User: The target is the Addiction module HigA family antidote from Pseudomonadota, and the binder is a 93-residue minibinder.
Target sequence: MNPIDGLRPVHPGEILCEDFLVPLGLSVNALAHALRVPATRLHEVVKERRAVTPDTALRLARYFGADAQSWLIFRPAST
Starting binder sequence: DKEFSGEMSIKITKKELKSLLKNAEKLSGPSPFEGIEEKAEKISDDSPVEIRLMKEGKSYFAVFDLDGVEEAFEIEPEDLRRLFGFLALAYAQ

Predicted complex (target, then binder):
């Protein structure tokens, strides 16, 4: 049996909620405000009804990158 | 083009993969993705590389697709945050 057969894709909203918002005590509204995106958009991402656009992904990376050093391991050349 | 509404994945080059793994090792110590560098050396420079974030139950997995050959690695919550940031940053850039 290929171990991959039992795996499913993960929506960004699931990770954002379970692995960032809940452990950090952040509300969707507070995060949306910090990212300067509409709260409705972020709520829909968390509910897995909306995709994460490249713009939103960049804002998330910048926001959580400032709060966690491990995010910076993806920047080999510029800073 | 990018089908990330139901999955988190990126497509990168072999060179970008090797760079990311090397930088991760410098910052965080040993890579949880044992053997990936060696397997990456066996594909051509223009072969597709894709990294997908997947799960089973409560466990998260990083799935590396090297020219159609997949290998999955269970990841810890701290490695999940690295991978999520990696995917978000690479996707946005």
């Amino acid at each position: 049996m290929n171990p991959i057969d039992g795996l499913r894709p993960v929506h960004p909203g699931e990770i954002l909620c379970e692995d960032f918002l809940v452990p950090l005590g952040l509300s969707v509204n507070a995060l949306a405000h910090a990212l300067r995106v509409p709260a409705t958009r972020l709520h829909e991402v968390v509910k897995e009804r909306r995709a994460v656009t490249p713009d939103t992904a960049l804002r998330l990376a910048r926001y959580f990158g400032a709060d966690a050093q491990s995010w910076l391991i993806f920047r080999p050349a510029s800073t | 083009d990018k089908e990330f509404s139901g999955e988190m994945s990126i497509k990168i080059t072999k060179k970008e993969l090797k760079s990311l793994l090397k930088n991760a090792e410098k910052l965080s110590g040993p890579s949880p993705f044992e053997g990936i560098e060696e397997k990456a050396e066996k594909i051509s420079d223009d072969s597709p590389v894709e990294i997908r974030l997947m799960k089973e139950g409560k466990s998260y997995f990083a799935v590396f697709d090297l020219d159609g050959v997949e290998e999955a690695f269970e990841i810890e919550p701290e490695d999940l945050r690295r991978l999520f940031g990696f995917l978000a940053l690479a996707y946005a850039q």
All structures and outcomes here are computed, not measured: each binding change reflects how a structure prediction model rates that variant's interface. Could I trouble you to assess whether E7→D/K55→F turns this binder into a better or a worse one?

Model: A worse binder, by prediction. In the starting design, K55 sits on a strand, where its backbone bonds with target R8 and its side chain forms salt bridges with target E14 and E18. E7, in a loop, rests against target P9. The variant gets no reliable pose, so its new contacts can't be read. Phenylalanine has no charge to offer the two glutamates, which probably hurts, though E7→D may contribute. The starting design remains the running best.

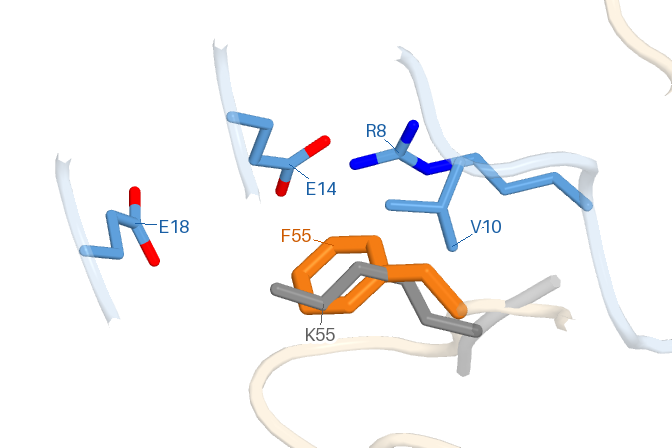
K55→F beside target R8, V10, E14 and E18, with the old side chain in gray, the new one in orange and the target in blue. In every panel, a dashed line is a polar contact in that particular model; a bond that most other predictions lack is treated as absent in the text.

User: How does the E56→D/A88→V variant stack up against the running best on binding?

Model: Roughly level with it, the model predicts. E56, on a strand, only grazes target G6 and L7; D56 sits more firmly against L7. On the last helix, A88 just reaches target A57, and the larger V88 packs against it. Both changes are small in size and keep the character of the residue, which may be why little moves. Neither is carried forward.

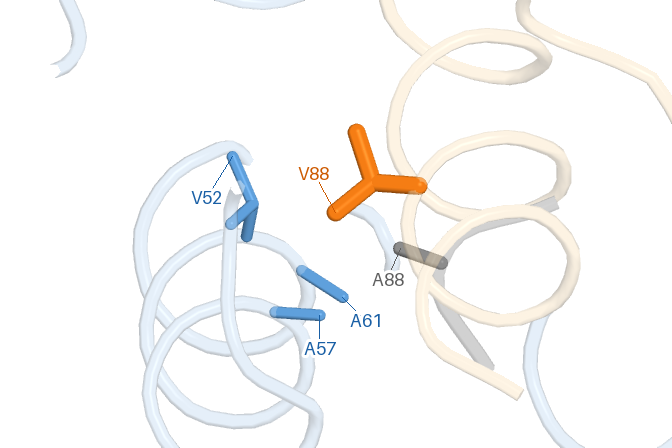
A88→V beside target V52, A57 and A61.

User: If the binder carried F4→I/F86→N, would its binding to the target get stronger?

Model: No, predicted binding would stay about the same. I4, in the N-terminal loop, packs against target P12, which F4 only brushed along with A51. On the last helix, F86 lies against target F74; N86 still touches F74 and adds W71, while the binder's I51 also reaches F74. With contact kept around F74, losing an aromatic ring at 86 seems tolerable here. The running best doesn't change.

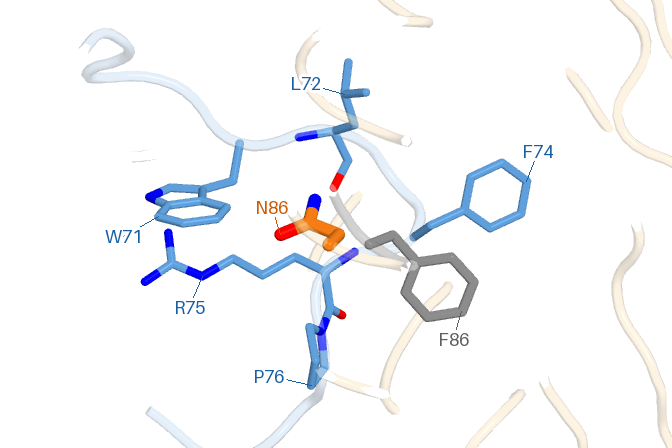
F86→N beside target W71, L72, F74, R75 and P76.

User: Does the L27→F/M54→N variant lose affinity for the target?

Model: No, predicted affinity is preserved. L27, on the first helix, packs against target I73, whereas F27 only skims Q69. On the strand, M54 covers target L7, R8 and P9; the shorter, polar N54 keeps L7 and R8 but gives up P9. The binder's L20 also leaves F74, while F4 gains P12. That gain may offset some of the losses, though the contacts don't settle it. The running best stands.

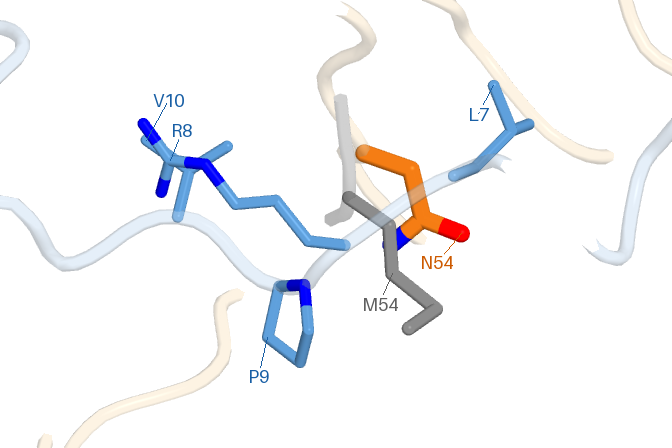
M54→N beside target L7, R8, P9 and V10.

User: Determine whether binding rises after L20→M/Y91→V.

Model: No, it stays flat in the prediction. L20, on the first helix, packs against target F74, and M20 has no steady contact. Near the end of the last helix, Y91 lies on target P54; the smaller V91 packs on A57 instead. F4 again picks up P12. One nonpolar contact replaces another at 91, which plausibly limits the effect. The running best is still the starting design.

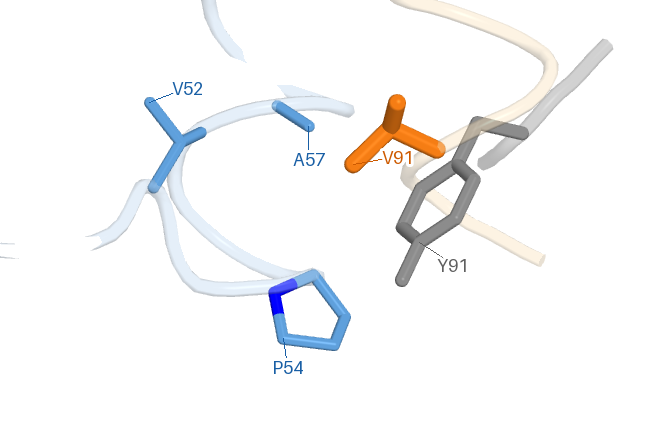
Y91→V beside target V52, P54 and A57.

User: Explain what L27→G/L53→N does to the binding of the binder.

Model: It impairs predicted binding. L27 packs against target I73 from the first helix, and L53 packs against target I15 from a strand. No dependable pose emerges for the variant, so what G27 and N53 touch is unknown. Both changes strip away greasy side chains, a likely cost, and glycine also tends to loosen helices. The two can't be separated here, and neither is kept.

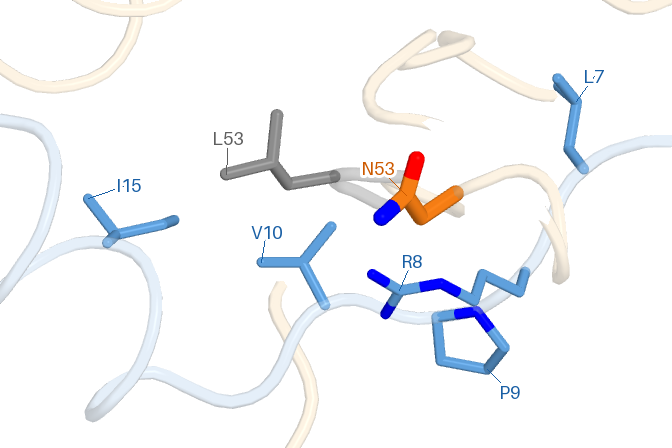
L53→N beside target L7, R8, P9, V10 and I15, with the variant laid onto the earlier design's pose.

User: Could I trouble you to assess whether S28→Y/L53→Y makes a better or a worse binder?

Model: A worse binder, according to the prediction. S28, on the first helix, has no steady target contact, while L53 packs on target I15. The model again finds no trustworthy placement, so the new contacts stay unknown. Tyrosine is much bulkier than leucine and may not fit beside I15, but S28→Y changes at the same time and could share the blame. The running best is unchanged.

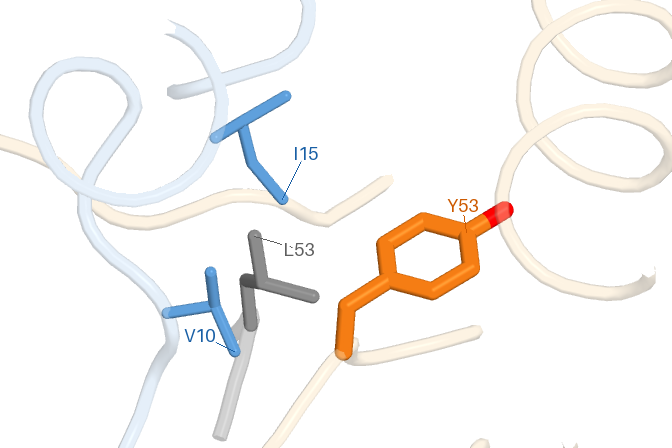
L53→Y beside target V10 and I15.

User: How does the E7→K/E70→I variant compare with the running best on binding?

Model: Well ahead of it, in the prediction. E7 packs on target P9 from its loop; K7 only lightly touches P9 and V10. On a strand, E70 sits against target I4, and I70 packs on P3 instead. The pose shifts, bringing F4 onto P12, M54 onto I4 and E56 onto L7. Swapping an acid for a greasy side chain beside P3 likely suits that spot, but the pair isn't separated. Both changes are carried forward into the new running best.

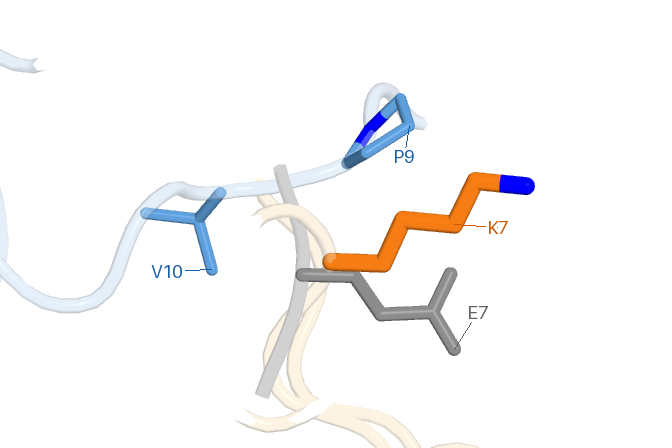
E7→K beside target P9 and V10.

User: If the binder now carried S19→N/A90→L as well, would its binding get stronger?

Model: No, it would weaken, by prediction. S19 is on the first helix and A90 on the last, and neither has a steady target contact before or after the change. The binder's M8 even gains a backbone hydrogen bond with target V10. The contacts therefore don't explain the drop. Any cause may lie within the binder's own fold, and the running best keeps S19 and A90.

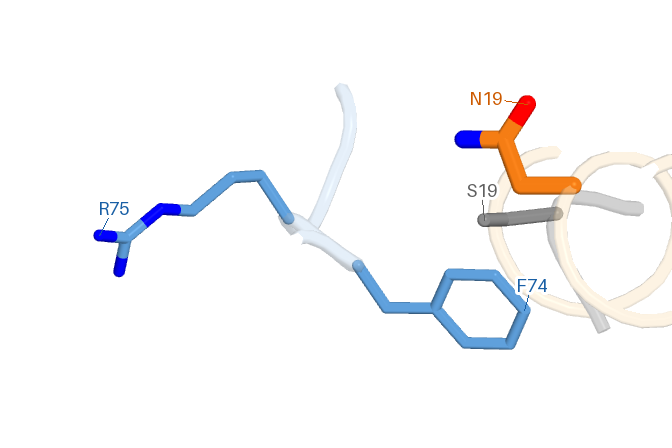
S19→N beside target F74 and R75.

User: Does the M8→L/S19→N variant lose affinity for the target?

Model: Yes, some affinity is predicted to be lost. M8, in a loop, packs on target V10, P12 and I15, and L8 touches the same three. N19, like S19, has no steady contact. Elsewhere, R82 gains W71 and F84 gains L16, while M54 lets go of P9. That loss is too little to account for the result with any confidence. Neither change is adopted.

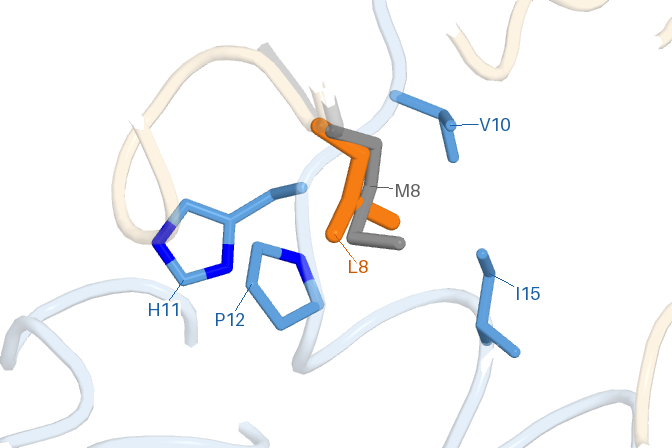
M8→L beside target V10, H11, P12 and I15.

User: Determine whether binding rises after Y60→F/A88→P.

Model: No, it falls a long way in the prediction. Y60, on a strand, packs on target I15 and D19 and hydrogen-bonds to D19. A88, on the last helix, packs on target A57. The variant has no pose worth trusting. Phenylalanine lacks the hydroxyl needed for that bond, and proline commonly disrupts helices, so either change could do harm. Their shares are unknown, and the running best holds.

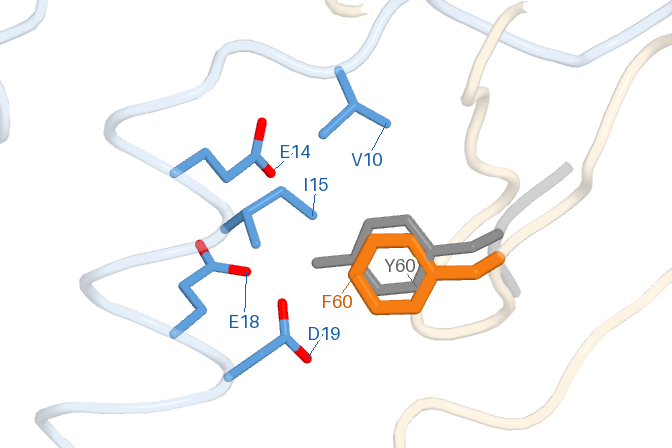
Y60→F beside target V10, E14, I15, E18 and D19.

User: Explain what M54→E/G85→V does to the binding of the binder.

Model: It enhances predicted binding. On the strand, M54 spans target I4, L7, R8 and P9; E54 keeps only L7 and R8. On the last helix, G85 hardly meets target A61, whereas V85 packs on A61, F64 and G65. M8 gains a backbone bond with V10, though several small contacts elsewhere go. The fuller nonpolar contact at 85 is a plausible source of the gain, but M54→E came with it. Both changes join the running best.

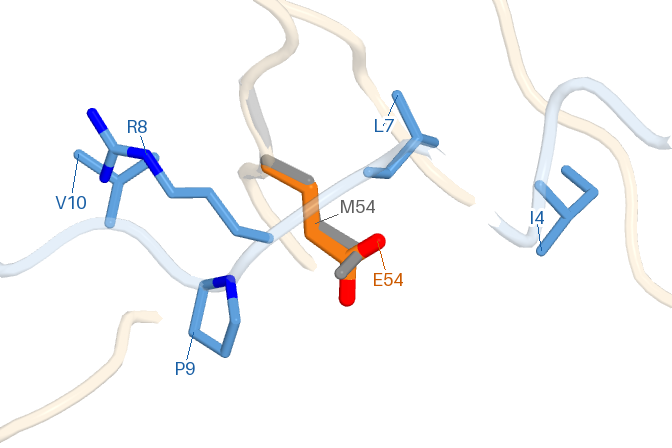
M54→E beside target I4, L7, R8, P9 and V10.

User: Could I trouble you to assess whether K7→P/E54→L makes this a better or a worse binder?

Model: A far worse binder, the model predicts. K7 lightly touches target P9 and V10, and P7 reaches only H11. L54 packs on L7 and R8 just as E54 did. Yet the pose shifts: V85 leaves A61, L80 leaves I15, and Y60 loses a hydrogen bond to E18. Proline's rigidity could be bending the loop, though E54→L can't be cleared. The running best keeps K7 and E54.

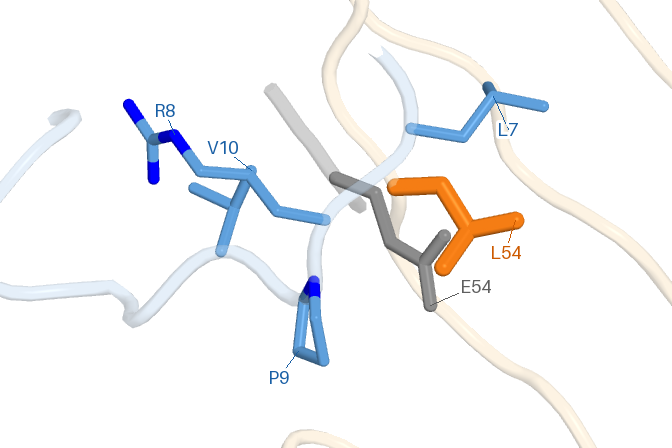
E54→L beside target L7, R8, P9 and V10.

User: How does the S5→T/E54→D variant stack up against the running best?

Model: Far behind it, by prediction. S5, in the N-terminal loop, makes a backbone hydrogen bond to target H11 and packs on A51; T5 only grazes A51. E54 packs on L7 and R8, while D54 barely reaches G6 and L7. The pose shifts, and K55 loses both its backbone bond with R8 and its salt bridge with E14. Aspartate's shorter side chain may explain the lost reach at 54, but not necessarily the whole fall. Neither change is kept.

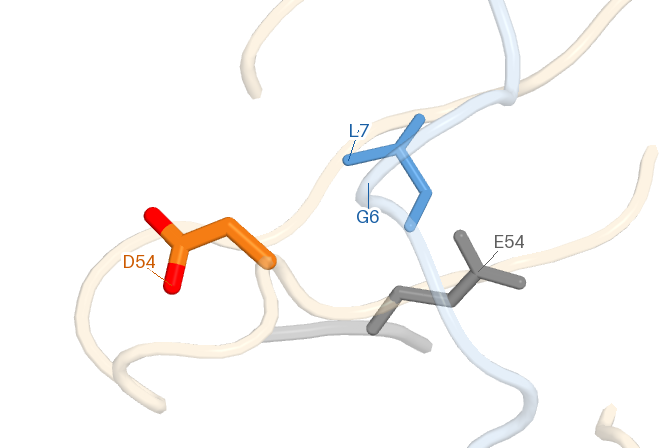
E54→D beside target G6 and L7, with the old binder laid onto the new pose.

User: If the binder carried K55→D/R82→L, would its binding to the target get stronger?

Model: No, it would weaken greatly, in the prediction. K55 pairs with target E14 and E18 from its strand, and R82 packs on target W71 from the last helix. The variant's pose is too uncertain to read. Aspartate would put a negative charge near two glutamates, so repulsion is a likely part of the loss; R82→L is not isolated. The running best stays put.

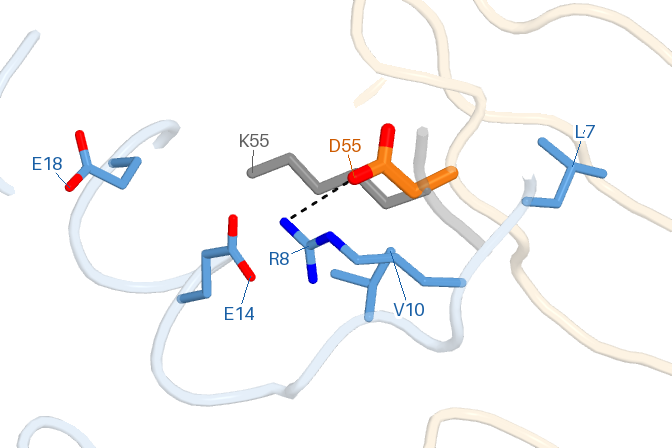
K55→D beside target L7, R8, V10, E14 and E18.

User: Does the L27→Y/F84→E variant lose affinity for the target?

Model: Yes, a large loss of affinity is predicted. L27 now only skims target W71 from the first helix, while F84, on the last helix, packs on target P12, I15 and F20. No reliable pose is found for the variant. A charged glutamate is poorly suited to that nonpolar patch, which probably matters, although L27→Y comes along too. The running best retains L27 and F84.

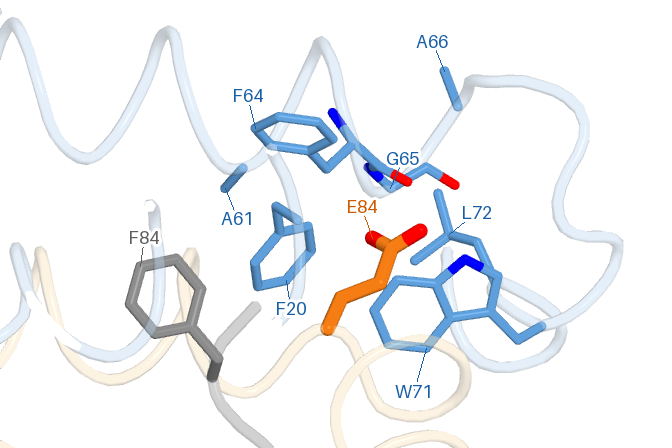
F84→E beside target F20, A61, F64, G65, A66, W71 and L72, with the variant laid onto the earlier design's pose.

User: Determine whether binding rises after M8→L/E54→F.

Model: Yes, it rises in the prediction. L8 keeps the backbone bond with target V10 and the packing on P12, but drops I15. E54 covers L7 and R8; F54 spreads over I4, L7, R8 and P9. S19 also gains I73 and L27 gains Q69, while Y60 loses its bond to E18. The broad aromatic side chain at 54 likely helps, though M8→L isn't tested apart from it. Both changes are carried forward.

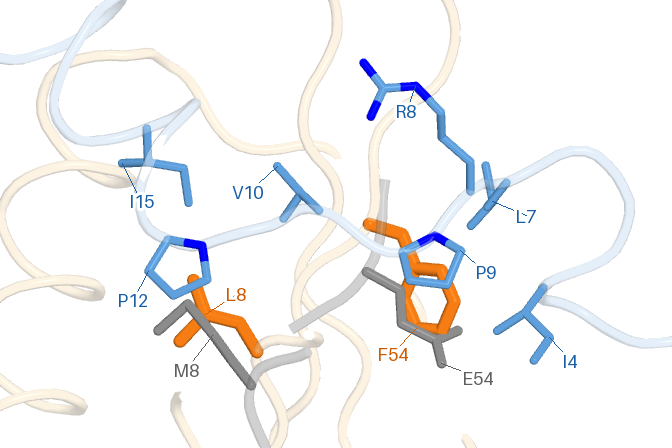
M8→L/E54→F beside target I4, L7, R8, P9, V10, P12 and I15.

User: Which design is the overall best?

Model: This last variant, predicted to bind far better than the starting design. It carries E7→K, M8→L, M54→F, E70→I and G85→V.
Final binder sequence: DKEFSGKLSIKITKKELKSLLKNAEKLSGPSPFEGIEEKAEKISDDSPVEIRLFKEGKSYFAVFDLDGVIEAFEIEPEDLRRLFVFLALAYAQ

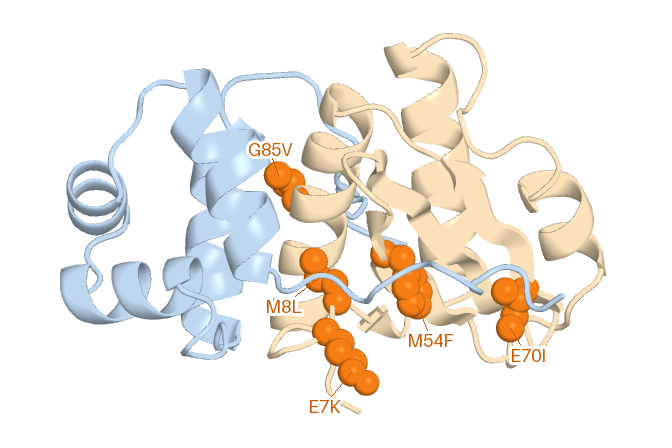
The whole final complex, with the target in pale blue, the binder in pale orange and the side chains that differ from the start as orange spheres.

User: What does this target want from a binder?

Model: The predictions favor a nonpolar helix face, with a strand beside it that carries one well-placed positive charge. On the last helix, F84 fills the patch formed by target P12, I15 and F20, and V85 packs on F20, A61, F64 and L72. Large or branched nonpolar side chains suit these positions; a charge at 84 looks risky. A88 tolerates valine, but proline there appears in a variant that fails badly.

On the strands, position 55 wants lysine, facing target E14 and E18. Both replacements, phenylalanine and aspartate, come with losses, though each has a partner change. Position 54 is more permissive: phenylalanine gives the widest contact over I4, L7, R8 and P9, and glutamate also appears in an improved design, while the leucine and aspartate variants fall far behind alongside other changes. Keep Y60 for its hydrogen bond to D19, and leucine at 53, where asparagine and tyrosine both accompany losses. Isoleucine at 70 suits the spot by P3.

In the N-terminal loop, lysine at 7 belongs to the best designs, and proline there is best avoided. S5 is worth keeping for its backbone bond to H11. L8 is acceptable in the final setting, even though it also appears in a weaker variant. That one shares S19→N with another weaker variant, so S19 is safer left alone. On the first helix, L27 helps cover target W71; phenylalanine there is neutral in the starting design, while glycine and tyrosine occur only in losing pairs.

Since every variant changes two positions at once, these are leanings of the model, not proven rules.